Engineer: How does a small protein grip a surface where charged side chains, which are comfortable in water, sit right beside greasy ones? That is the problem at this site on a bacterial methyltransferase, and the candidate is a 90-residue minibinder.

Target sequence: MAKRSKKTVKSKRAGKPAAKKPAAAAASRIAAVPEEDLIVRIDGEPWVKLADGRELAKWSKQDEIRYNQGNRQAEKYLFFRRVFDFLTENEIRGNYLEFGCHRCRTFRMALTEARRHNQDHMKFFAFDSFEGLPIPTTETSVTKWTQGALTTSEQSFQDLVHKHGIYVDRVKTIKGFYSDSLTDELQTQFVAKENKIALVTVDCDLYESAVPVFDFIEPLLQDGSVIYMDDLFVGNKANPTRGVARAFLEFQKRSKWRFIRHLDVGWWGRTYIARTADDGIDGVY

Starting binder: MREFFDYFDDGKNGYLNEEEFDEALIEVFSALSHGNKHREEMMKVQEQVRKDAVKRIAKEQGSDSAFFSYDDAKEIVEELIERLLEVKNQ

This is the structural model for those sequences.
């Protein structure tokens, strides 16, 4: 699954191997350079500083990966800054839902920006299979036991939330494959408890996973709900007849909601704002 | 171990940064401590192993931050598992 590519965000993470690799250190400095250091003036005109052949002479595949990882992380976090500002300024009250949570990285960005925007009313719901990982050991019996006991990636997600320490008592996990977990009963409970969506992250790349997600969230949407699709352009050269893009296009046709294109998130994702059509005034902007 | 390491190595660059490493150790801790009466003591062990490892590796690399090779991560994860099992079985 393409879920791992969605976790590249430029952050305070030390994503650079430092020891015994001078070239790696140089590449890290380029990725972290402030904007004012990127602009040089040539003949009095501003110009973006470009790395030259000497600086890139030993540019490796690993340098390329680290460079892109950092830039992608920064773009995703910028989106969270922007969307929470939008929600606050437009008084869109509701909850955060995330489908495809993996190692809690995107979820922690949402928690952090929710806290920065004083979203003390917000509840946070994490939907994932939460299948455990085999824990490796050198001991055969321990490996066998830990693999059999390691269905607890939900617990590691919750422990990461606890360590992060923001809105911990408002985070709930919903474990299971979406065909099993996104039941009519659960949806009815969410509706009955007025769990309207302010922001939802759809972080699944498979069409079959995305369809039930869109069907589940549909009655939870409100005017101003933001839908972020983290895999909208991932895979198949961004072919809209596949994956989450296909699921979303089909959802738009059957849903009562209209979707306004909002923010591009790096090269891979996009947000849409849900709204109802009323008063006979229709338009796309 | 290789599959476990690779799962946390987002960039496929052969190293875990401190955040990836922390996540890997939390996965080990959560798996071994779930439902155990010594969970609080086990968390303290995990935190101490992490802090000591970050400090040692960063110092060896002459850096403000640590990057964990497969061999480093394997050694530290195996140490953590051993220490957690000792506490778990008290």
């Amino acid at each position: 699954m393409a879920k791992r590519s969605k976790k590249t965000v430029k952050s305070k993470r030390a994503g650079k191997p430092a020891a015994k690799k001078p070239a790696a250190a140089a590449a890290s400095r380029i990725a972290a350079v402030p904007e004012e250091d990127l602009i040089v003036r040539i003949d009095g005109e501003p110009w973006v500083k470009l790395a030259d052949g000497r600086e890139l002479a030993k540019w490796s595949k690993q340098d390329e990966i680290r460079y892109n990882q950092g830039n992608r992380q920064a773009e995703k976090y910028l989106f969270f800054r922007r969307v929470f500002d939008f929600l606050t300024e437009n008084e869109i009250r509701g909850n955060y839902l995330e489908f495809g949570c993996h190692r809690c990285r995107t979820f922690r960005m949402a928690l952090t920006e929710a806290r920065r925007h004083n979203q003390d009313h917000m509840k946070f719901f994490a939907f994932d299979s939460f299948e455990g990982l085999p824990i490796p050991t050198t001991e055969t019996s321990v490996t066998k036991w830990t693999q059999g006991a390691l269905t607890t990636s939900e617990q590691s997600f919750q422990d990461l939330v606890h360590k992060h320490g923001i809105y911990v008592d408002r985070v709930k996990t919903i474990k299971g494959f979406y065909s099993d977990s996104l039941t009519d009963e659960l949806q009815t409970q969410f509706v009955a408890k007025e769990n309207k969506i302010a922001l939802v992250t759809v972080d699944c790349d498979l069409y079959e996973s995305a369809v039930p997600v869109f069907d589940f969230i549909e009655p939870l949407l409100q005017d101003g709900s933001v839908i972020y699709m983290d895999d909208l352009f991932v895979g198949n050269k961004a072919n809209p007849t596949r994956g989450v893009a296909r699921a979303f296009l089909e959802f738009q046709k059957r849903s009562k909601w209209r979707f306004i294109r909002h923010l591009d998130v790096g090269w891979w994702g996009r947000t849409y704002i849900a709204r109802t059509a009323d008063d006979g005034i229709d338009g796309v902007y | 171990m290789r599959e476990f390491f690779d799962y946390f190595d987002d960039g496929k660059n052969g190293y875990l940064n401190e955040e990836e490493f922390d996540e890997a150790l939390i996965e080990v801790f959560s798996a071994l401590s779930h439902g155990n009466k010594h969970r609080e003591e086990m968390m303290k062990v995990q935190e101490q192993v992490r802090k000591d490892a970050v400090k040692r590796i960063a110092k060896e690399q002459g850096s403000d931050s640590a990057f964990f090779s497969y061999d480093d991560a394997k050694e530290i994860v195996e140490e953590l598992i051993e220490r957690l099992l000792e506490v778990k079985n008290q």

Analyst: Every structure and outcome here is a computed prediction, untested by experiment. At the start, the binder's second helix lies against a target helix bearing S156, D159, L160 and K163. The binder also meets the target's arginine cluster, R103, R105 and R108, and a nonpolar loop stretch, L133 to P136.

Engineer: In the first round, does the binder mutation E23D sacrifice binding strength?

Analyst: Yes, predicted strength is sacrificed. E23, on helix 2, forms salt bridges with target R103, R105 and R108 and rests against L160. Aspartate keeps the charge but is a carbon shorter, so it may struggle to reach. The mutant cannot be placed reliably on the target, leaving that explanation tentative. E23 stays.

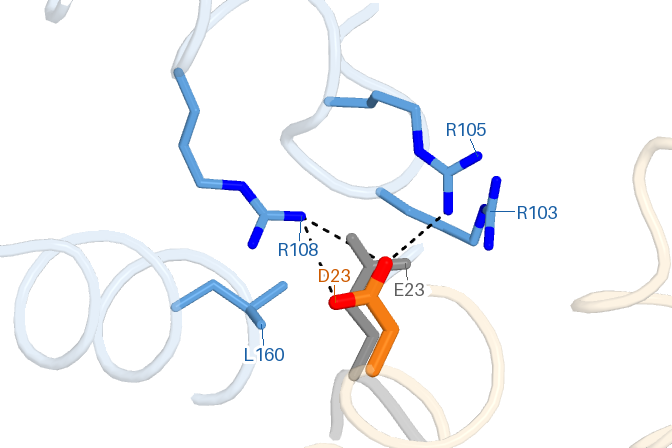
E23D beside target R103, R105, R108 and L160, with the old side chain gray, the new one orange and target residues blue. Only one of the repeated predictions is pictured each time, with dashes for its possible hydrogen bonds; the description keeps to bonds found in a majority of the models.

Engineer: How would binding shift if the binder took on F67Q?

Analyst: It is not expected to shift. In this design, loop residue F67 has no consistent target partner, and glutamine only grazes target R66. The binder repositions and its Y7 gains a hydrogen bond to target H102, without apparent benefit. F67 stays.

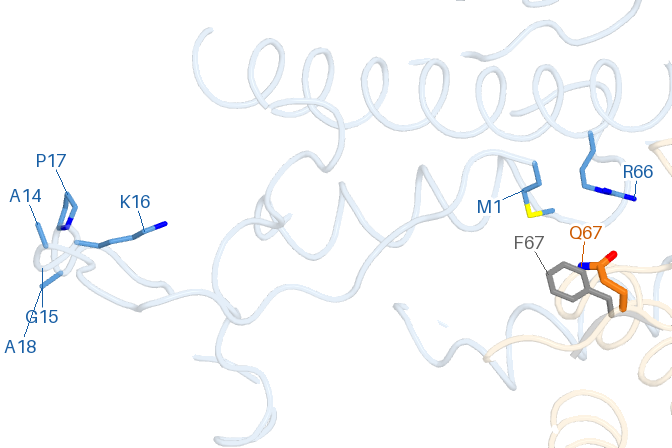
F67Q with target R66 and the target segment A14 to A18.

Engineer: Evaluate V28I: better binder, worse binder, or equivalent?

Analyst: Equivalent, as modelled. V28, on helix 2, leans on target I135, while isoleucine meets P136 in an altered pose. That looks like an even trade between nonpolar contacts, and the starting design stands.

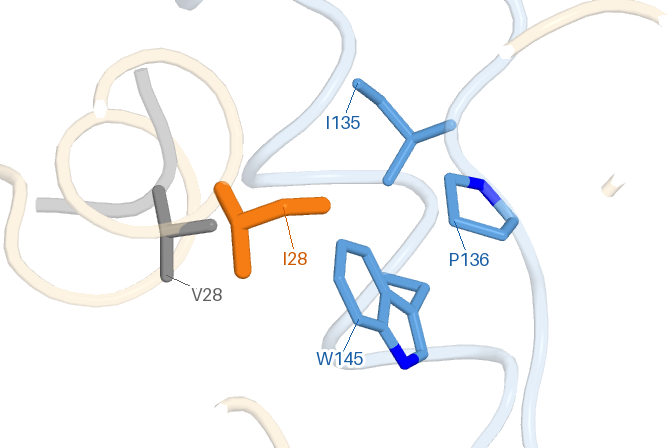
V28I with target I135, P136 and W145.

Engineer: What is your verdict on E27Y: a help, a hindrance, or neither?

Analyst: A predicted help. E27, on helix 2, touches target L133 and hydrogen-bonds to S156. With tyrosine the binder resettles, and the new side chain lies against target L133, I135, T152, S153 and S156 while hydrogen-bonding to the L133 backbone. Binder E3 also picks up target L133. A broad ring with a polar tip plausibly suits this partly greasy space between loop and helix. This becomes the best design so far.

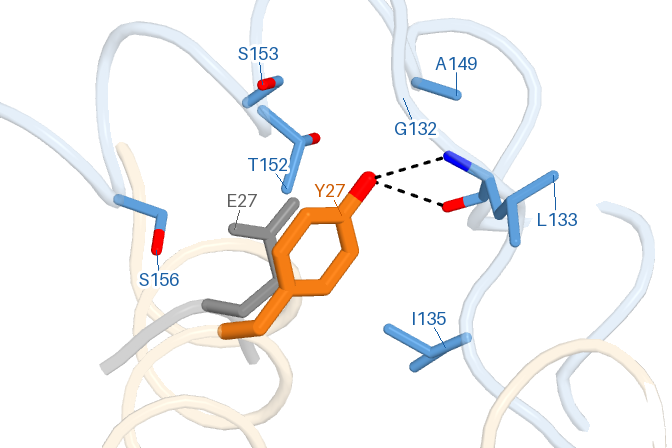
E27Y among target L133, I135, T152, S153 and S156.

Engineer: On that new background, does L85Y sacrifice strength?

Analyst: No, computed strength is preserved. L85, on helix 4, has no lasting target contact at this stage. Tyrosine reaches target E139, but binder L32 loses its contact with target I135. The gain and loss may cancel, and the mutation is not kept.

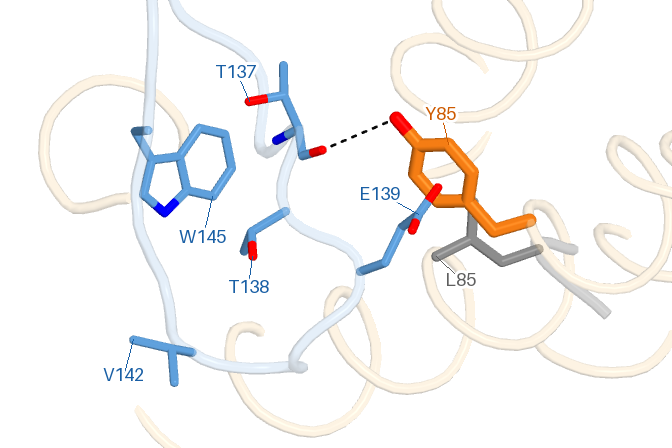
L85Y near target T137, T138, E139, V142 and W145.

Engineer: How would binding respond to I26S?

Analyst: It is predicted to weaken sharply. I26, on helix 2, sits against target L160, and the serine version has no dependable bound arrangement. Serine is small and polar, so it probably offers too little carbon surface to cover that leucine. The mutation is dropped.

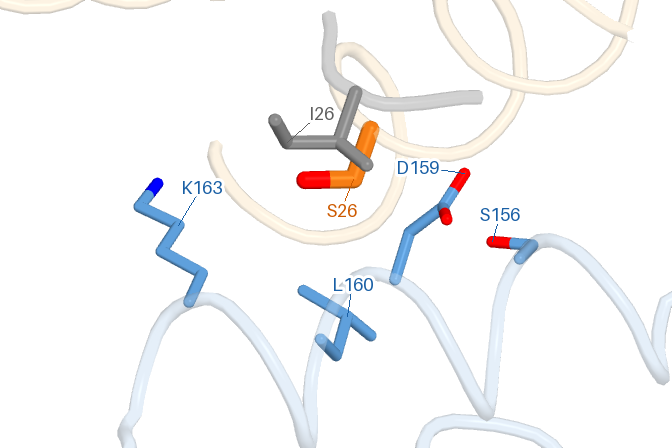
I26S facing target S156, D159, L160 and K163.

Engineer: Is Y27R a better binder, a worse one, or equivalent?

Analyst: Worse, by prediction. Arginine hydrogen-bonds to target T152 and the backbones of L133, P134 and A149, but of tyrosine's broad packing only the L133 contact survives. The binder moves, gaining contacts with target P134 and K163 while losing others, including binder Y7's backbone hydrogen bond to target R103. Added hydrogen bonds apparently cannot replace the ring's fit, perhaps because those groups already bond well to water. Y27 stays.

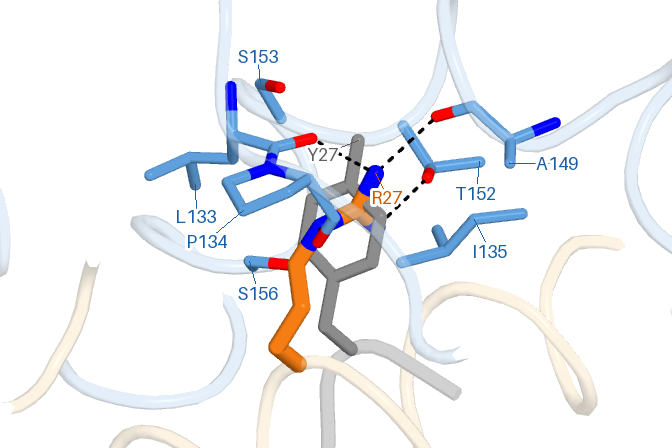
Y27R with target L133, P134, I135, A149 and T152.

Engineer: Your verdict on I26T: help, hindrance, or neither?

Analyst: Neither, really, in the predictions. The pose changes and binder E19 leaves target R105, but threonine still meets target L160 as isoleucine does. Threonine has a methyl group that serine lacks, which suggests that a little nonpolar surface is enough to hold this contact. The best design so far is unchanged.

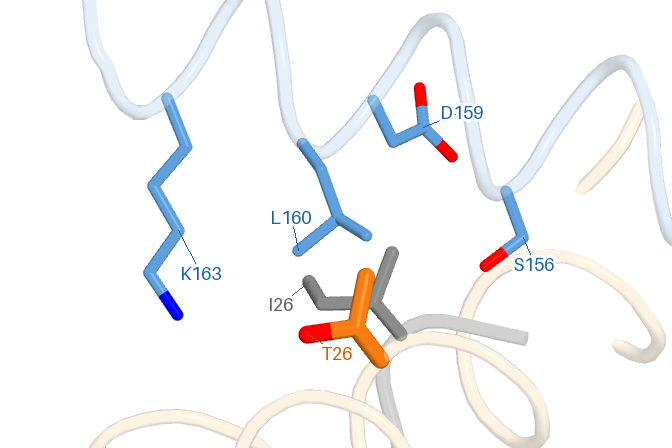
I26T facing target S156, D159, L160 and K163.

Engineer: This round brings E23D again, now with Y27 present. Does it cost binding strength?

Analyst: Yes, modelled strength falls. Aspartate keeps the salt bridge to target R108 and the contact with L160, but lacks glutamate's bridges to R103 and R105. Elsewhere, binder I26 and H34 gain contacts with target K163 and Q155 respectively, while binder L32 loses target I135. The missing bridges support the idea that charge needs enough reach to serve the whole cluster. E23 is retained.

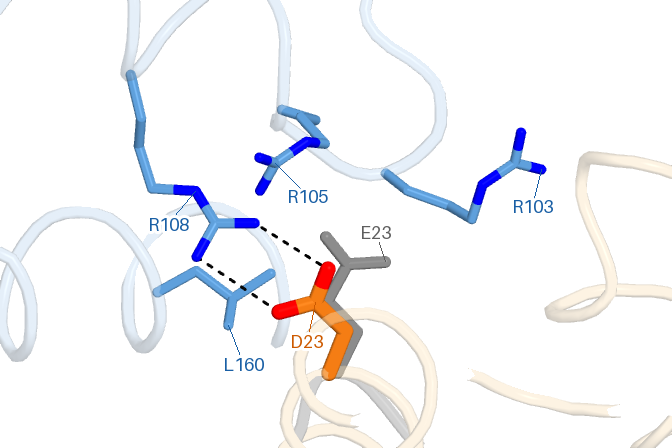
E23D with target R103, R105, R108 and L160.

Engineer: How would binding shift with H34S?

Analyst: Predicted binding stays about level, though the binder's placement changes. In the best design so far, loop residue H34 only brushes target Q155, and serine does likewise. There seems little to lose or gain in that swap, and H34 remains.

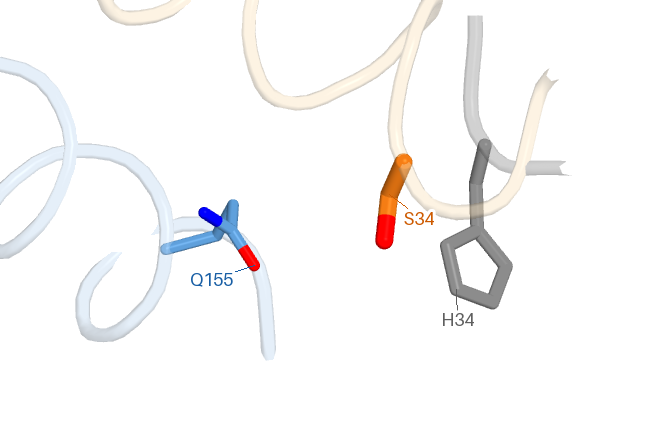
H34S beside target Q155.

Engineer: Evaluate I26M: better, worse, or equivalent?

Analyst: A better binder, as computed. Isoleucine contacts target L160, while methionine keeps that contact and extends to D159 and K163. Even charged residues have nonpolar carbons in their stems, and a long, flexible side chain can probably settle along them. I26M joins E27Y in the best design so far.

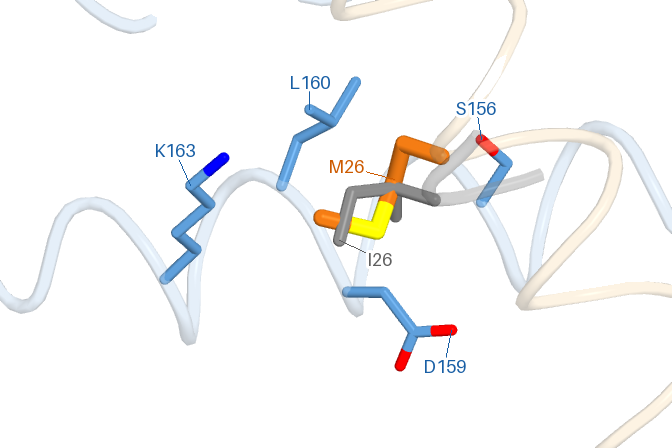
I26M facing target S156, D159, L160 and K163.

Engineer: Could you give me a verdict on N17T+Y27T?

Analyst: A large hindrance to predicted binding. Binder loop residue N17 hydrogen-bonds to target Q69, whereas threonine merely skims Q69 and I65. At binder position 27, threonine still touches target L133 but gives up the backbone hydrogen bond and the rest of the ring's packing. The binder shifts, its A31 and L32 leave target I135, and its Y7 and N13 find new contacts. Losing the ring is a plausible cause, but neither mutation appears alone, so the blame cannot be divided. Both are dropped.

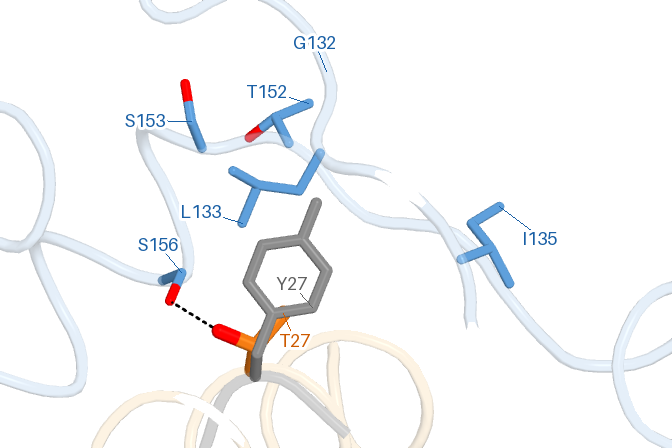
Y27T among target G132, L133, I135, T152, S153 and S156.

Engineer: Does F21L+Q46Y sacrifice binding strength?

Analyst: No, predicted strength improves. Position 21, on helix 2, has no regular target contact as either phenylalanine or leucine. Q46, on helix 3, has none either, but tyrosine there hydrogen-bonds to target K163. Binder E47 also gains a salt bridge to that lysine, and binder L85 meets target V142. Tyrosine's reach may account for the gain, though F21L could act through the binder's own packing. The credit belongs to the pair, and both are carried forward.

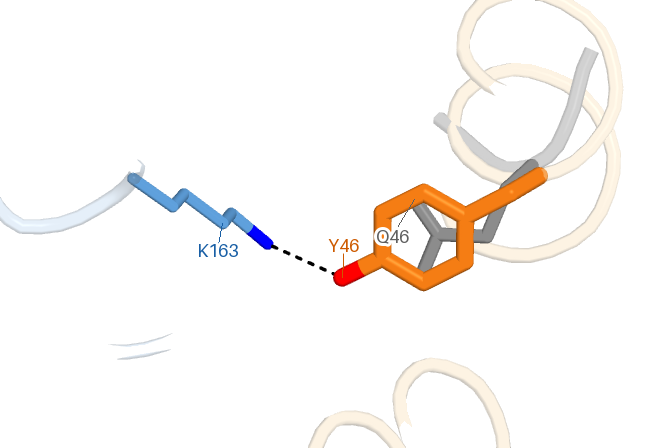
Q46Y beside target K163.

Engineer: How would binding change if the binder took on E20Q?

Analyst: It is expected to stay much the same. E20, on helix 2, makes only glancing contact with target Q69 and R105, and glutamine just skirts Q69. This charge seems too peripheral to matter much. E20 stays.

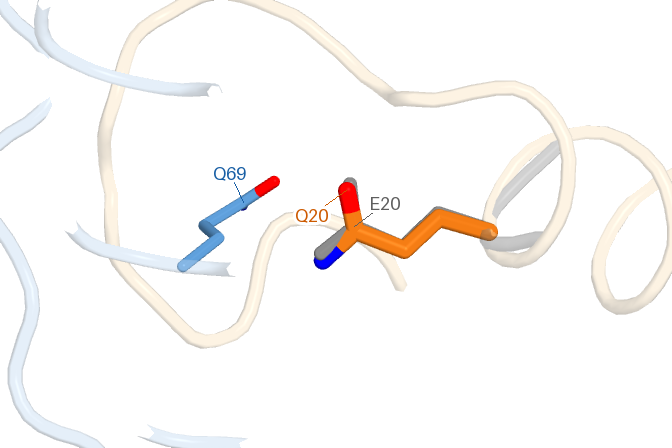
E20Q near target Q69, with the old binder overlaid on the new pose.

Engineer: Which design is best overall?

Analyst: The one carrying F21L+I26M+E27Y+Q46Y. It is predicted to bind far better than the start, and its interface is modelled with confidence.

Final binder: MREFFDYFDDGKNGYLNEEELDEALMYVFSALSHGNKHREEMMKVYEQVRKDAVKRIAKEQGSDSAFFSYDDAKEIVEELIERLLEVKNQ

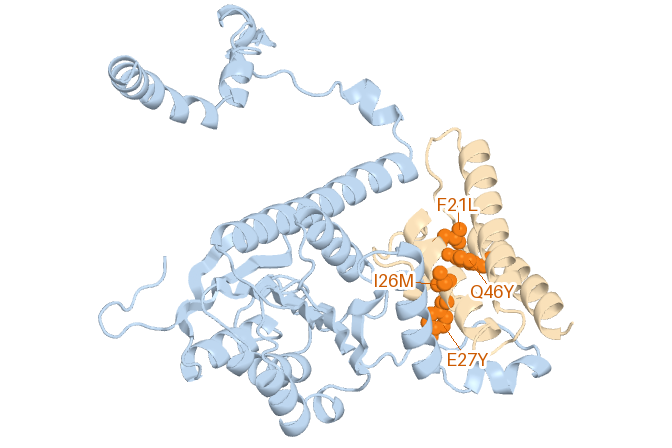
The whole final complex, with the target pale blue, the binder pale orange and side chains that differ from the start as orange spheres.

Engineer: What does this target want from a binder?

Analyst: The predictions favor an interface built around binder helix 2. Position 23 does better with glutamate than aspartate, probably for its reach into the target's arginines. Position 26 favors nonpolar surface against target L160, with methionine the best of those tried. Position 27 favors tyrosine, which spans the target's loop and helix and bonds to the L133 backbone.

Around that core, binder D22, Y46 and E47 offer oxygen partners to target K163, although Y46 is supported only in combination with L21. Binder F4, Y7, A31 and L32 cover the target's nonpolar loop in the final model, but no round tests them.

The predictions argue against shortening the acid at 23, putting serine at 26, or trading the ring at 27 for the charged side chains tried. Swaps at lightly engaged positions such as 20 and 34 change little. What they favor is side chains long enough to reach their partners, with polar bonds backed by close packing.